# Tuning an antibody against actinorhodin polyketide synthase

The starting design is an antibody Fv that sits against a mostly helical face of its target, actinorhodin polyketide synthase from Actinomycetes (the sequence here may be just one domain). Every structure and binding outcome below is computed, not measured.

Target: MRLDELIAILRRCAGADEDVVLDDTIVDTDFESLGYDSIALLEVTSDIERSQHIELGDDAIKVTTTPREVLALVAERGA

Starting design: VH: QVQLQQSGAELMNPGASVKISCKSTGYSFTDSEFEWVKQRPGHGLEWMGEIFPSNGNTNHNEKFKGKAIFTADASSNTAYMELSSLTSEDSAVYYCARDSEETPIVMAYWGQGTLVTVSA VL: DVLMTQTPLSLPVSLGDQASISCRSSQTGNILLLALLLEWYLQKPGQSPKLLIYKASNRASGVPDRVSGSGSGTDFTLKISRVEAEDLGVYYCFQFVKLPGTFGGGTKLEIK

Binder residues carry H: or L: for the heavy or light chain, and target residues have no prefix. Numbering runs sequentially along each chain.

The design gathers around the target arginines R12 and R50. H:E33 forms salt bridges with both, H:D99 pairs with R12, and H:E50 pairs with R50, which also rests against H:F52, L:F96 and L:L99. The heavy-chain loop CDR-H2 hydrogen-bonds to S51 and H53, while leucines in CDR-L1 cover I39, L42 and E43.

Each mutant is built from, and compared with, the best design so far, called the template.

## H:S100M + L:L33W

The mutant H:S100M + L:L33W is classed as strongly affinity-reducing in the prediction. In the template, H:S100 grazes R12 and L:L33 lies against L42 and E43. The mutant has no reliable pose, so its contacts are unknown. Either larger side chain could be crowding the interface.

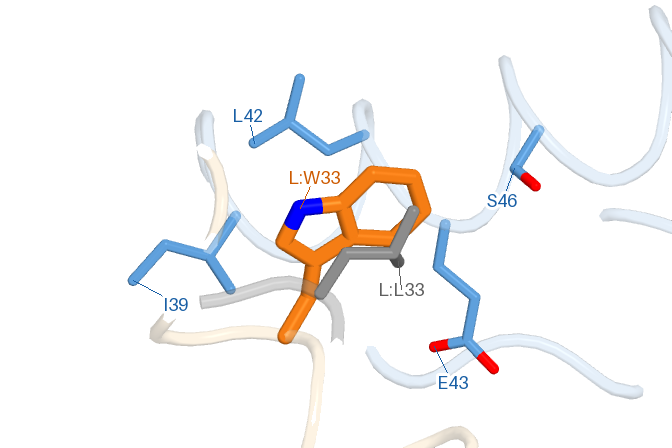
L:L33W near target I39, L42, E43 and S46, with the old side chain gray, the new one orange and target residues blue. The close-ups each come from a single predicted structure, whose polar contacts are dashed; some don't hold up in repeat predictions, and the text doesn't count them.

## H:N55S

With H:N55S in place, predicted binding falls sharply. The asparagine hydrogen-bonds to the backbone of S51, and the serine version cannot be placed with confidence. Serine is polar too, but it may be too short to make that bond.

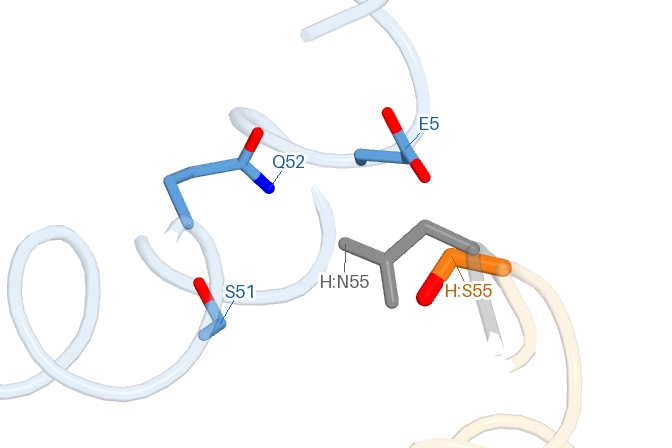
H:N55S beside target E5, S51 and Q52.

## H:F52W + L:L33I

Once H:F52W + L:L33I is in the sequence, affinity is expected to be much lower. The original residues press against R50 and S51 (H:F52) and against L42 and E43 (L:L33). The new arrangement is uncertain. A wider ring or a side chain that branches nearer the backbone could each spoil the fit.

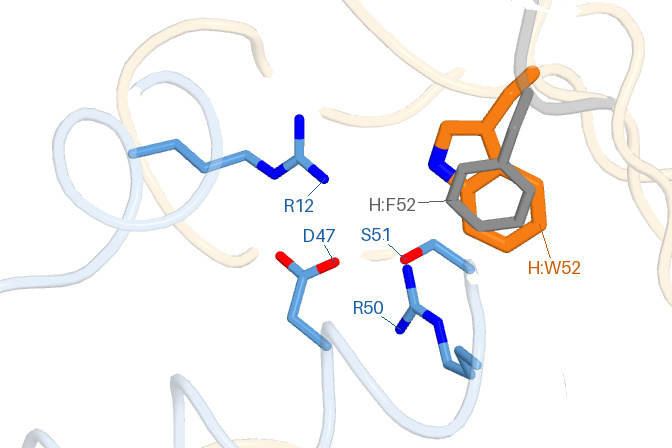
H:F52W with target R12, D47, R50 and S51.

## H:F52I

H:F52I is predicted to be a strongly affinity-reducing substitution. No dependable structure emerges, but this time the change stands alone. The flat phenyl ring probably offers R50 and S51 a surface that isoleucine, though also hydrophobic, cannot match.

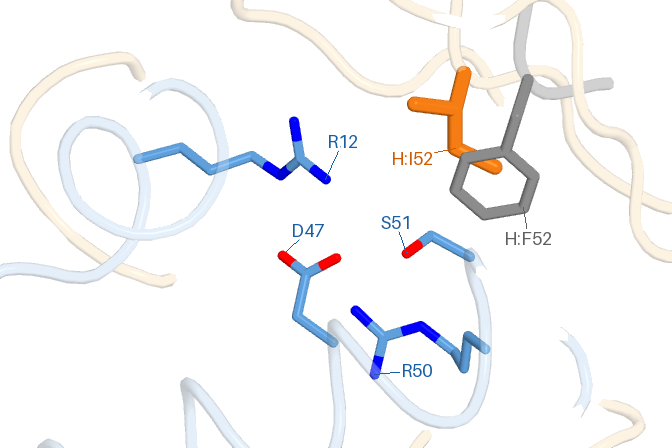
H:F52I with target R12, D47, R50 and S51.

## H:E33Y + L:L36S

With H:E33Y + L:L36S in place, modelled binding falls. The pair removes the charge that bridges to R12 and R50 and shrinks the leucine that covers I39. Without a trustworthy pose, and with both changed together, the loss cannot be assigned to either.

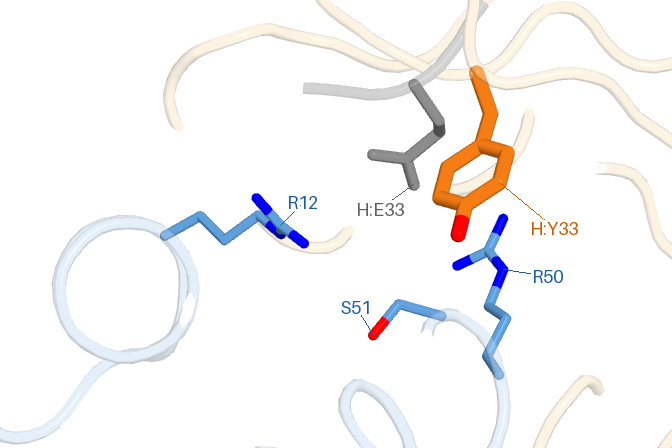
H:E33Y near target R12, R50 and S51.

## H:F52Y + H:T103D

Once H:F52Y + H:T103D is in the sequence, computed affinity is lower. Tyrosine adds a hydroxyl to the ring lying on R50 and S51, and aspartate replaces a threonine that only brushes R12. Where they settle is unclear. An acid near an arginine sounds attractive, but a salt bridge also needs suitable geometry.

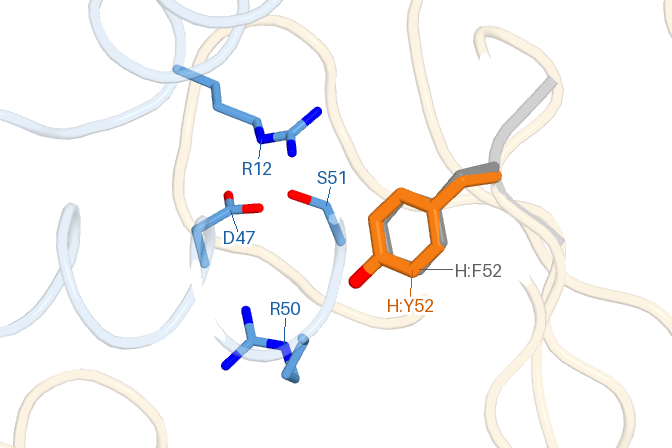
H:F52Y among target R12, D47, R50 and S51.

## H:N57K

The prediction classes H:N57K as strongly affinity-reducing. H:N57 hydrogen-bonds to the S51 backbone and leans on H53, whereas the mutant's placement is unresolved. A long, charged lysine is probably a poor stand-in for a compact amide here.

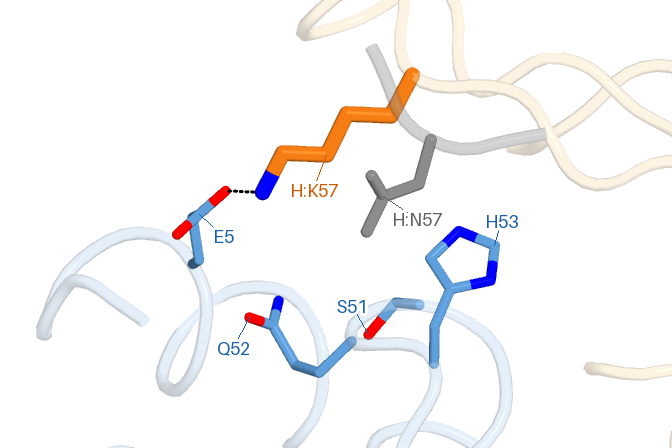
H:N57K near target E5, S51, Q52 and H53.

## L:F96M + L:L99F

With L:F96M + L:L99F in place, predicted binding drops. Both original side chains rest on R50, and the model gives no firm picture of their replacements. Moving the aromatic ring from one position to the other may disturb the cradle around that arginine.

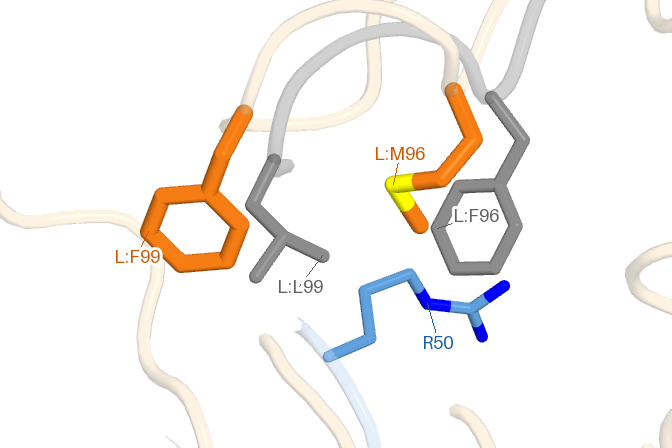
L:F96M + L:L99F around target R50.

## H:D31Y + L:I31E

Once H:D31Y + L:I31E is in the sequence, affinity is predicted to be higher. H:D31 offers only a backbone hydrogen bond to R12. Tyrosine keeps it, hydrogen-bonds to D4 and lies along D4, E5 and A8. L:31 makes no lasting target contact as either residue.

The added coverage of this helix is the likelier explanation, although the substitutions are not tested apart. Both go into the template.

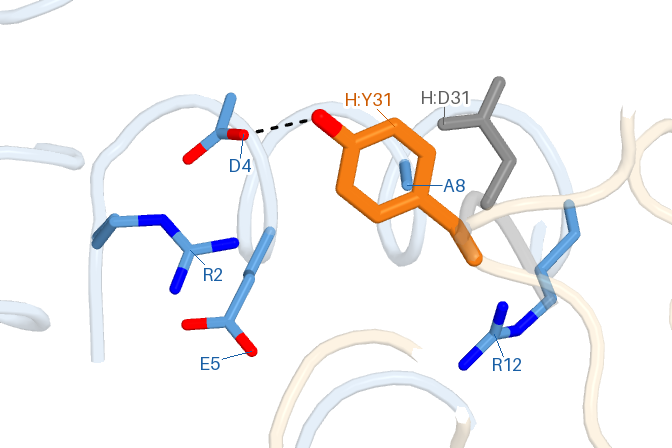
H:D31Y with target R2, D4, E5, A8 and R12.

## H:E33F

H:E33F is classed as affinity-enhancing in the prediction. The glutamate bridges to R12 and R50, but it also sits close to the like-charged D47. Phenylalanine instead packs against R50 and S51.

The neighbors adjust. H:E35 gains a salt bridge to R50, H:S54 bonds to R2, and the H:S100 backbone bonds to R12. Meanwhile H:Y31 loses its R12 bond, and H:F52 and L:L99 ease off R50. A salt bridge can apparently be worth trading when the swap relieves repulsion and another acid steps in. H:E33F joins the template.

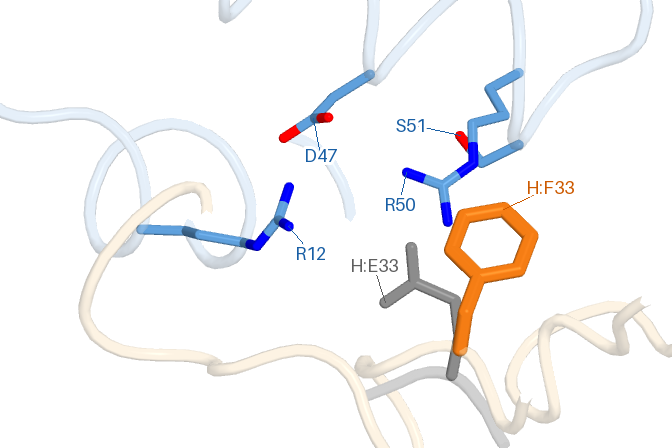
H:E33F among target R12, D47, R50 and S51.

## L:L32F

With L:L32F in place, modelled binding falls steeply. Leucine and phenylalanine both contact L42, so the local packing does not explain it. Farther off, H:D99 loses its salt bridge to R12, H:I105 its backbone bond to R12, and H:P104 its contact with E43. The bigger ring may shift how CDR-H3 meets the target.

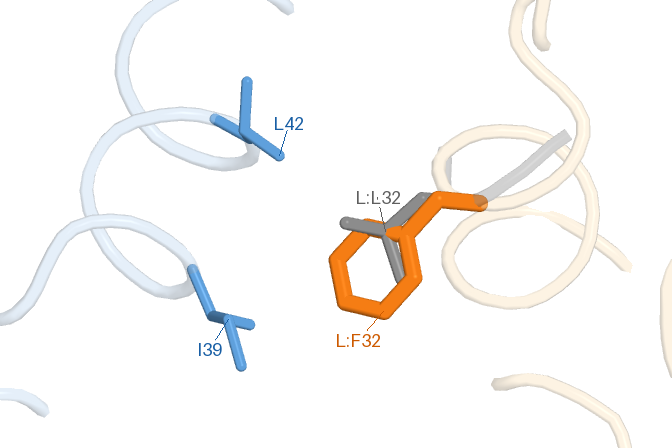
L:L32F beside target I39 and L42.

## H:N57I + L:K98S

Once H:N57I + L:K98S is in the sequence, expected affinity is lower. Isoleucine touches S51 and H53 but cannot supply the asparagine's hydrogen bond to the S51 backbone. L:98 has no stable contact before or after. H:Y31 regains its R12 bond, but H:S54 loses its R2 bond and E5 packing, and the H:D99 bridge to R12 breaks. Together with H:N57K, this suggests that the amide matters.

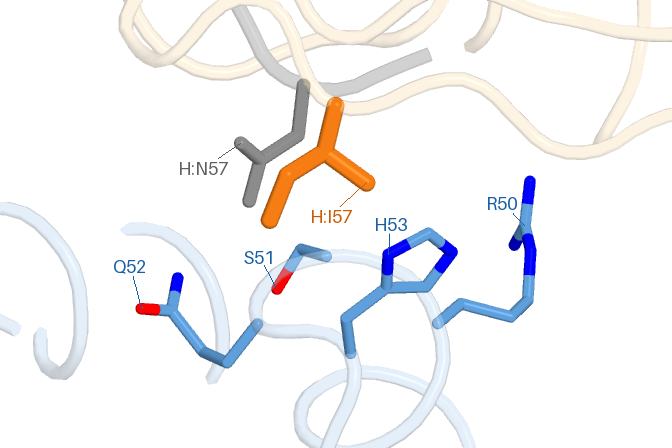
H:N57I with target R50, S51, Q52 and H53.

## H:F52V + H:N55R

The mutant H:F52V + H:N55R is computed to be strongly affinity-reducing. Valine still reaches S51. Arginine exchanges the S51 backbone bond for a salt bridge with E5, which brings it near the positive R2. H:S54 loses its bond to R2, and H:Y31 leaves D4 for I9, R12 and S51. The new contacts seem not to repay the repulsion, the lost bonds and the missing ring.

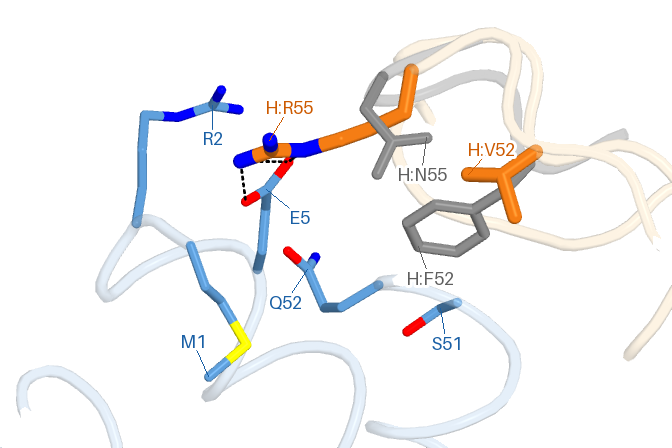
H:F52V + H:N55R near target M1, R2, E5, S51 and Q52.

## L:L33V + L:L37M

With L:L33V + L:L37M in place, predicted binding declines. In this template L:L33 rests on S46, while the shorter valine only skims L42. L:37 grazes S46 either way. H:Y31 recovers its R12 bond, but H:D99, H:S100 and H:I105 lose theirs. As with L:L32F, a change in CDR-L1 appears to loosen the hold of CDR-H3.

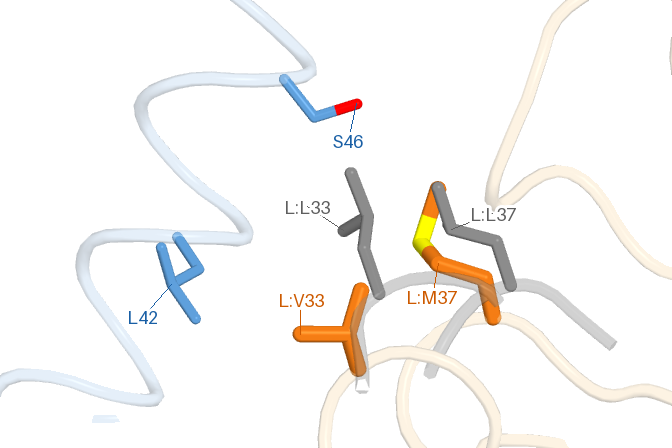
L:L33V + L:L37M beside target L42 and S46.

## H:P53V + L:V97S

Once H:P53V + L:V97S is in the sequence, modelled affinity is higher. Neither position holds a steady contact with the target, before or after, yet the interface rearranges. R12 gains backbone bonds from H:Y31 and H:E101 and packing from H:D99, while losing bonds from H:S100 and H:I105. H:D99 also gives up a salt bridge to R50.

The benefit is presumably indirect, perhaps through loop shape, and the contacts do not reveal which substitution is responsible. Both are carried forward.

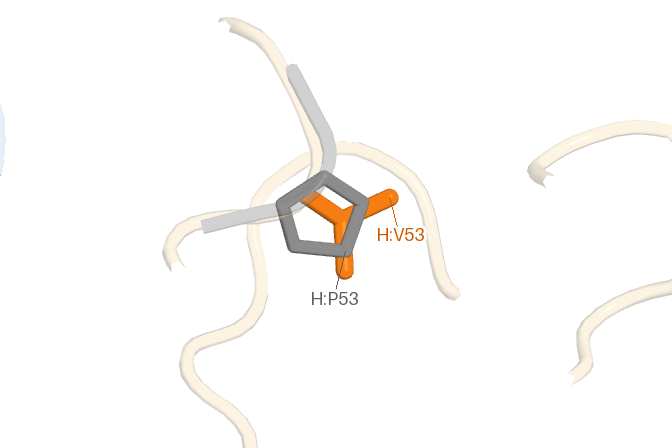
H:P53V, with no target residue close enough to draw.

## H:S32K + L:L37P

H:S32K + L:L37P is predicted to be strongly affinity-reducing. Lysine puts a positive charge near R12, where serine makes only glancing contact, and proline drops the light touch on S46. The H:E101 bond and H:D99 packing at R12 disappear, as does H:S54 packing on E5. Charge repulsion and a loop distorted by proline are both plausible causes.

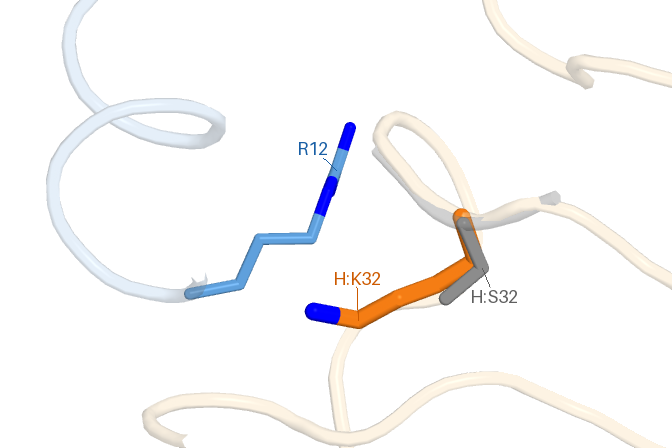
H:S32K next to target R12.

## H:Y31K + H:S54T

With H:Y31K + H:S54T in place, computed binding falls a long way. Lysine preserves the packing on D4, E5 and A8 and forms a salt bridge with D4, but it also approaches R2. Threonine stays against E5 without the serine's hydrogen bonds to R2 and E5. The H:T103 backbone bond to R12 and the L:K55 salt bridge to E43 are lost too. This patch carries both charges, which may make neutral hydrogen-bonding groups the better fit.

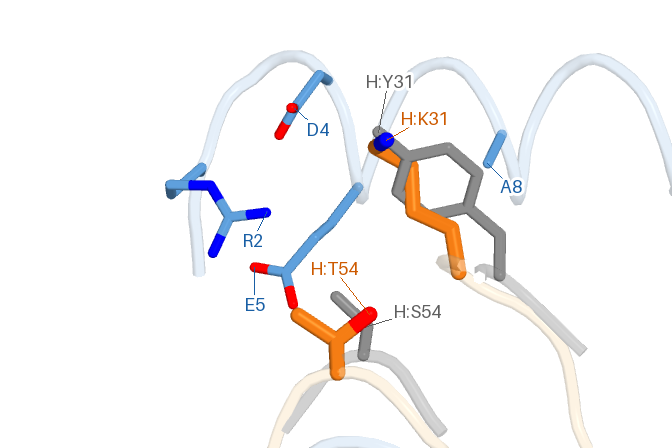
H:Y31K + H:S54T with target R2, D4, E5 and A8.

## H:Y31N + L:L99K

Once H:Y31N + L:L99K is in the sequence, affinity is expected to be far lower. Asparagine hydrogen-bonds to D4 and keeps the contacts with E5, A8 and R12, but no longer packs against D4. Lysine lies against R50, which the leucine hardly reaches. H:E101 and H:T103 lose their backbone bonds to R12. The cost could come from removing the ring, from putting a positive residue beside an arginine, or from both.

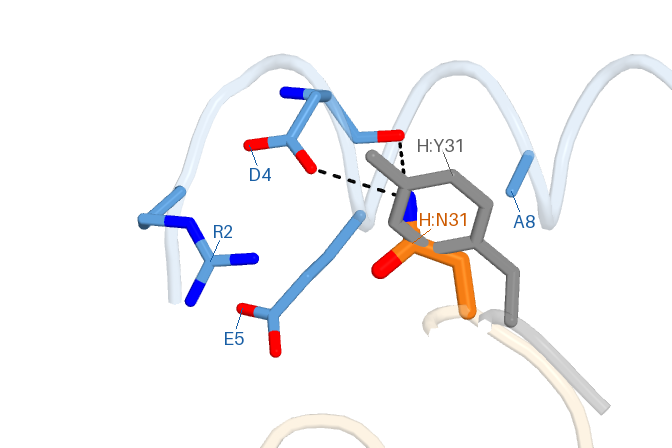
H:Y31N near target R2, D4, E5 and A8.

## The final design

The best design carries H:D31Y + H:E33F + H:P53V + L:I31E + L:V97S. It is predicted to bind far better than the start, and its interface is modelled with confidence.

Final sequence: VH: QVQLQQSGAELMNPGASVKISCKSTGYSFTYSFFEWVKQRPGHGLEWMGEIFVSNGNTNHNEKFKGKAIFTADASSNTAYMELSSLTSEDSAVYYCARDSEETPIVMAYWGQGTLVTVSA VL: DVLMTQTPLSLPVSLGDQASISCRSSQTGNELLLALLLEWYLQKPGQSPKLLIYKASNRASGVPDRVSGSGSGTDFTLKISRVEAEDLGVYYCFQFSKLPGTFGGGTKLEIK

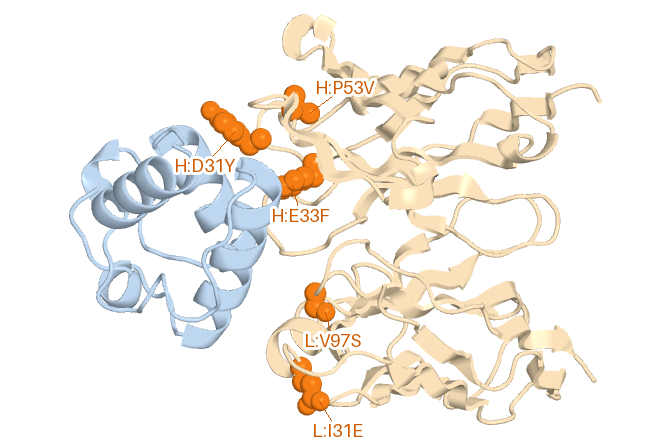
The final complex, with the target pale blue, the binder pale orange and side chains that differ from the start as orange spheres.

## What this target wants

The predictions favor aromatic rings in the heavy chain: tyrosine at H:31 along D4, E5 and A8, phenylalanine at H:33 against R50 and S51, and phenylalanine at H:52 on S51. Single substitutions support the phenylalanines, while the evidence for tyrosine comes from paired changes.

They also favor compact polar side chains in CDR-H2. H:N55 and H:N57 bond to the S51 backbone, H:N59 to H53 and the R50 backbone, and H:S54 to R2 and E5. Acids hold the central arginines, with H:E35 and H:E50 on R50 and H:D99 on R12, helped by the CDR-H3 backbone. In the light chain, L:F96 supports R50, L:K55 pairs with E43, and leucines at L:32, L:33 and L:36 cover the patch around I39 and L42.

The predictions argue against resizing those leucines, giving up the hydrogen bonds to S51, or adding positive charge near R2, R12 or R50. Whatever the substitution, check R12 afterward, since weaker predicted binding often comes with lost CDR-H3 contacts there, even when the change lies in another loop.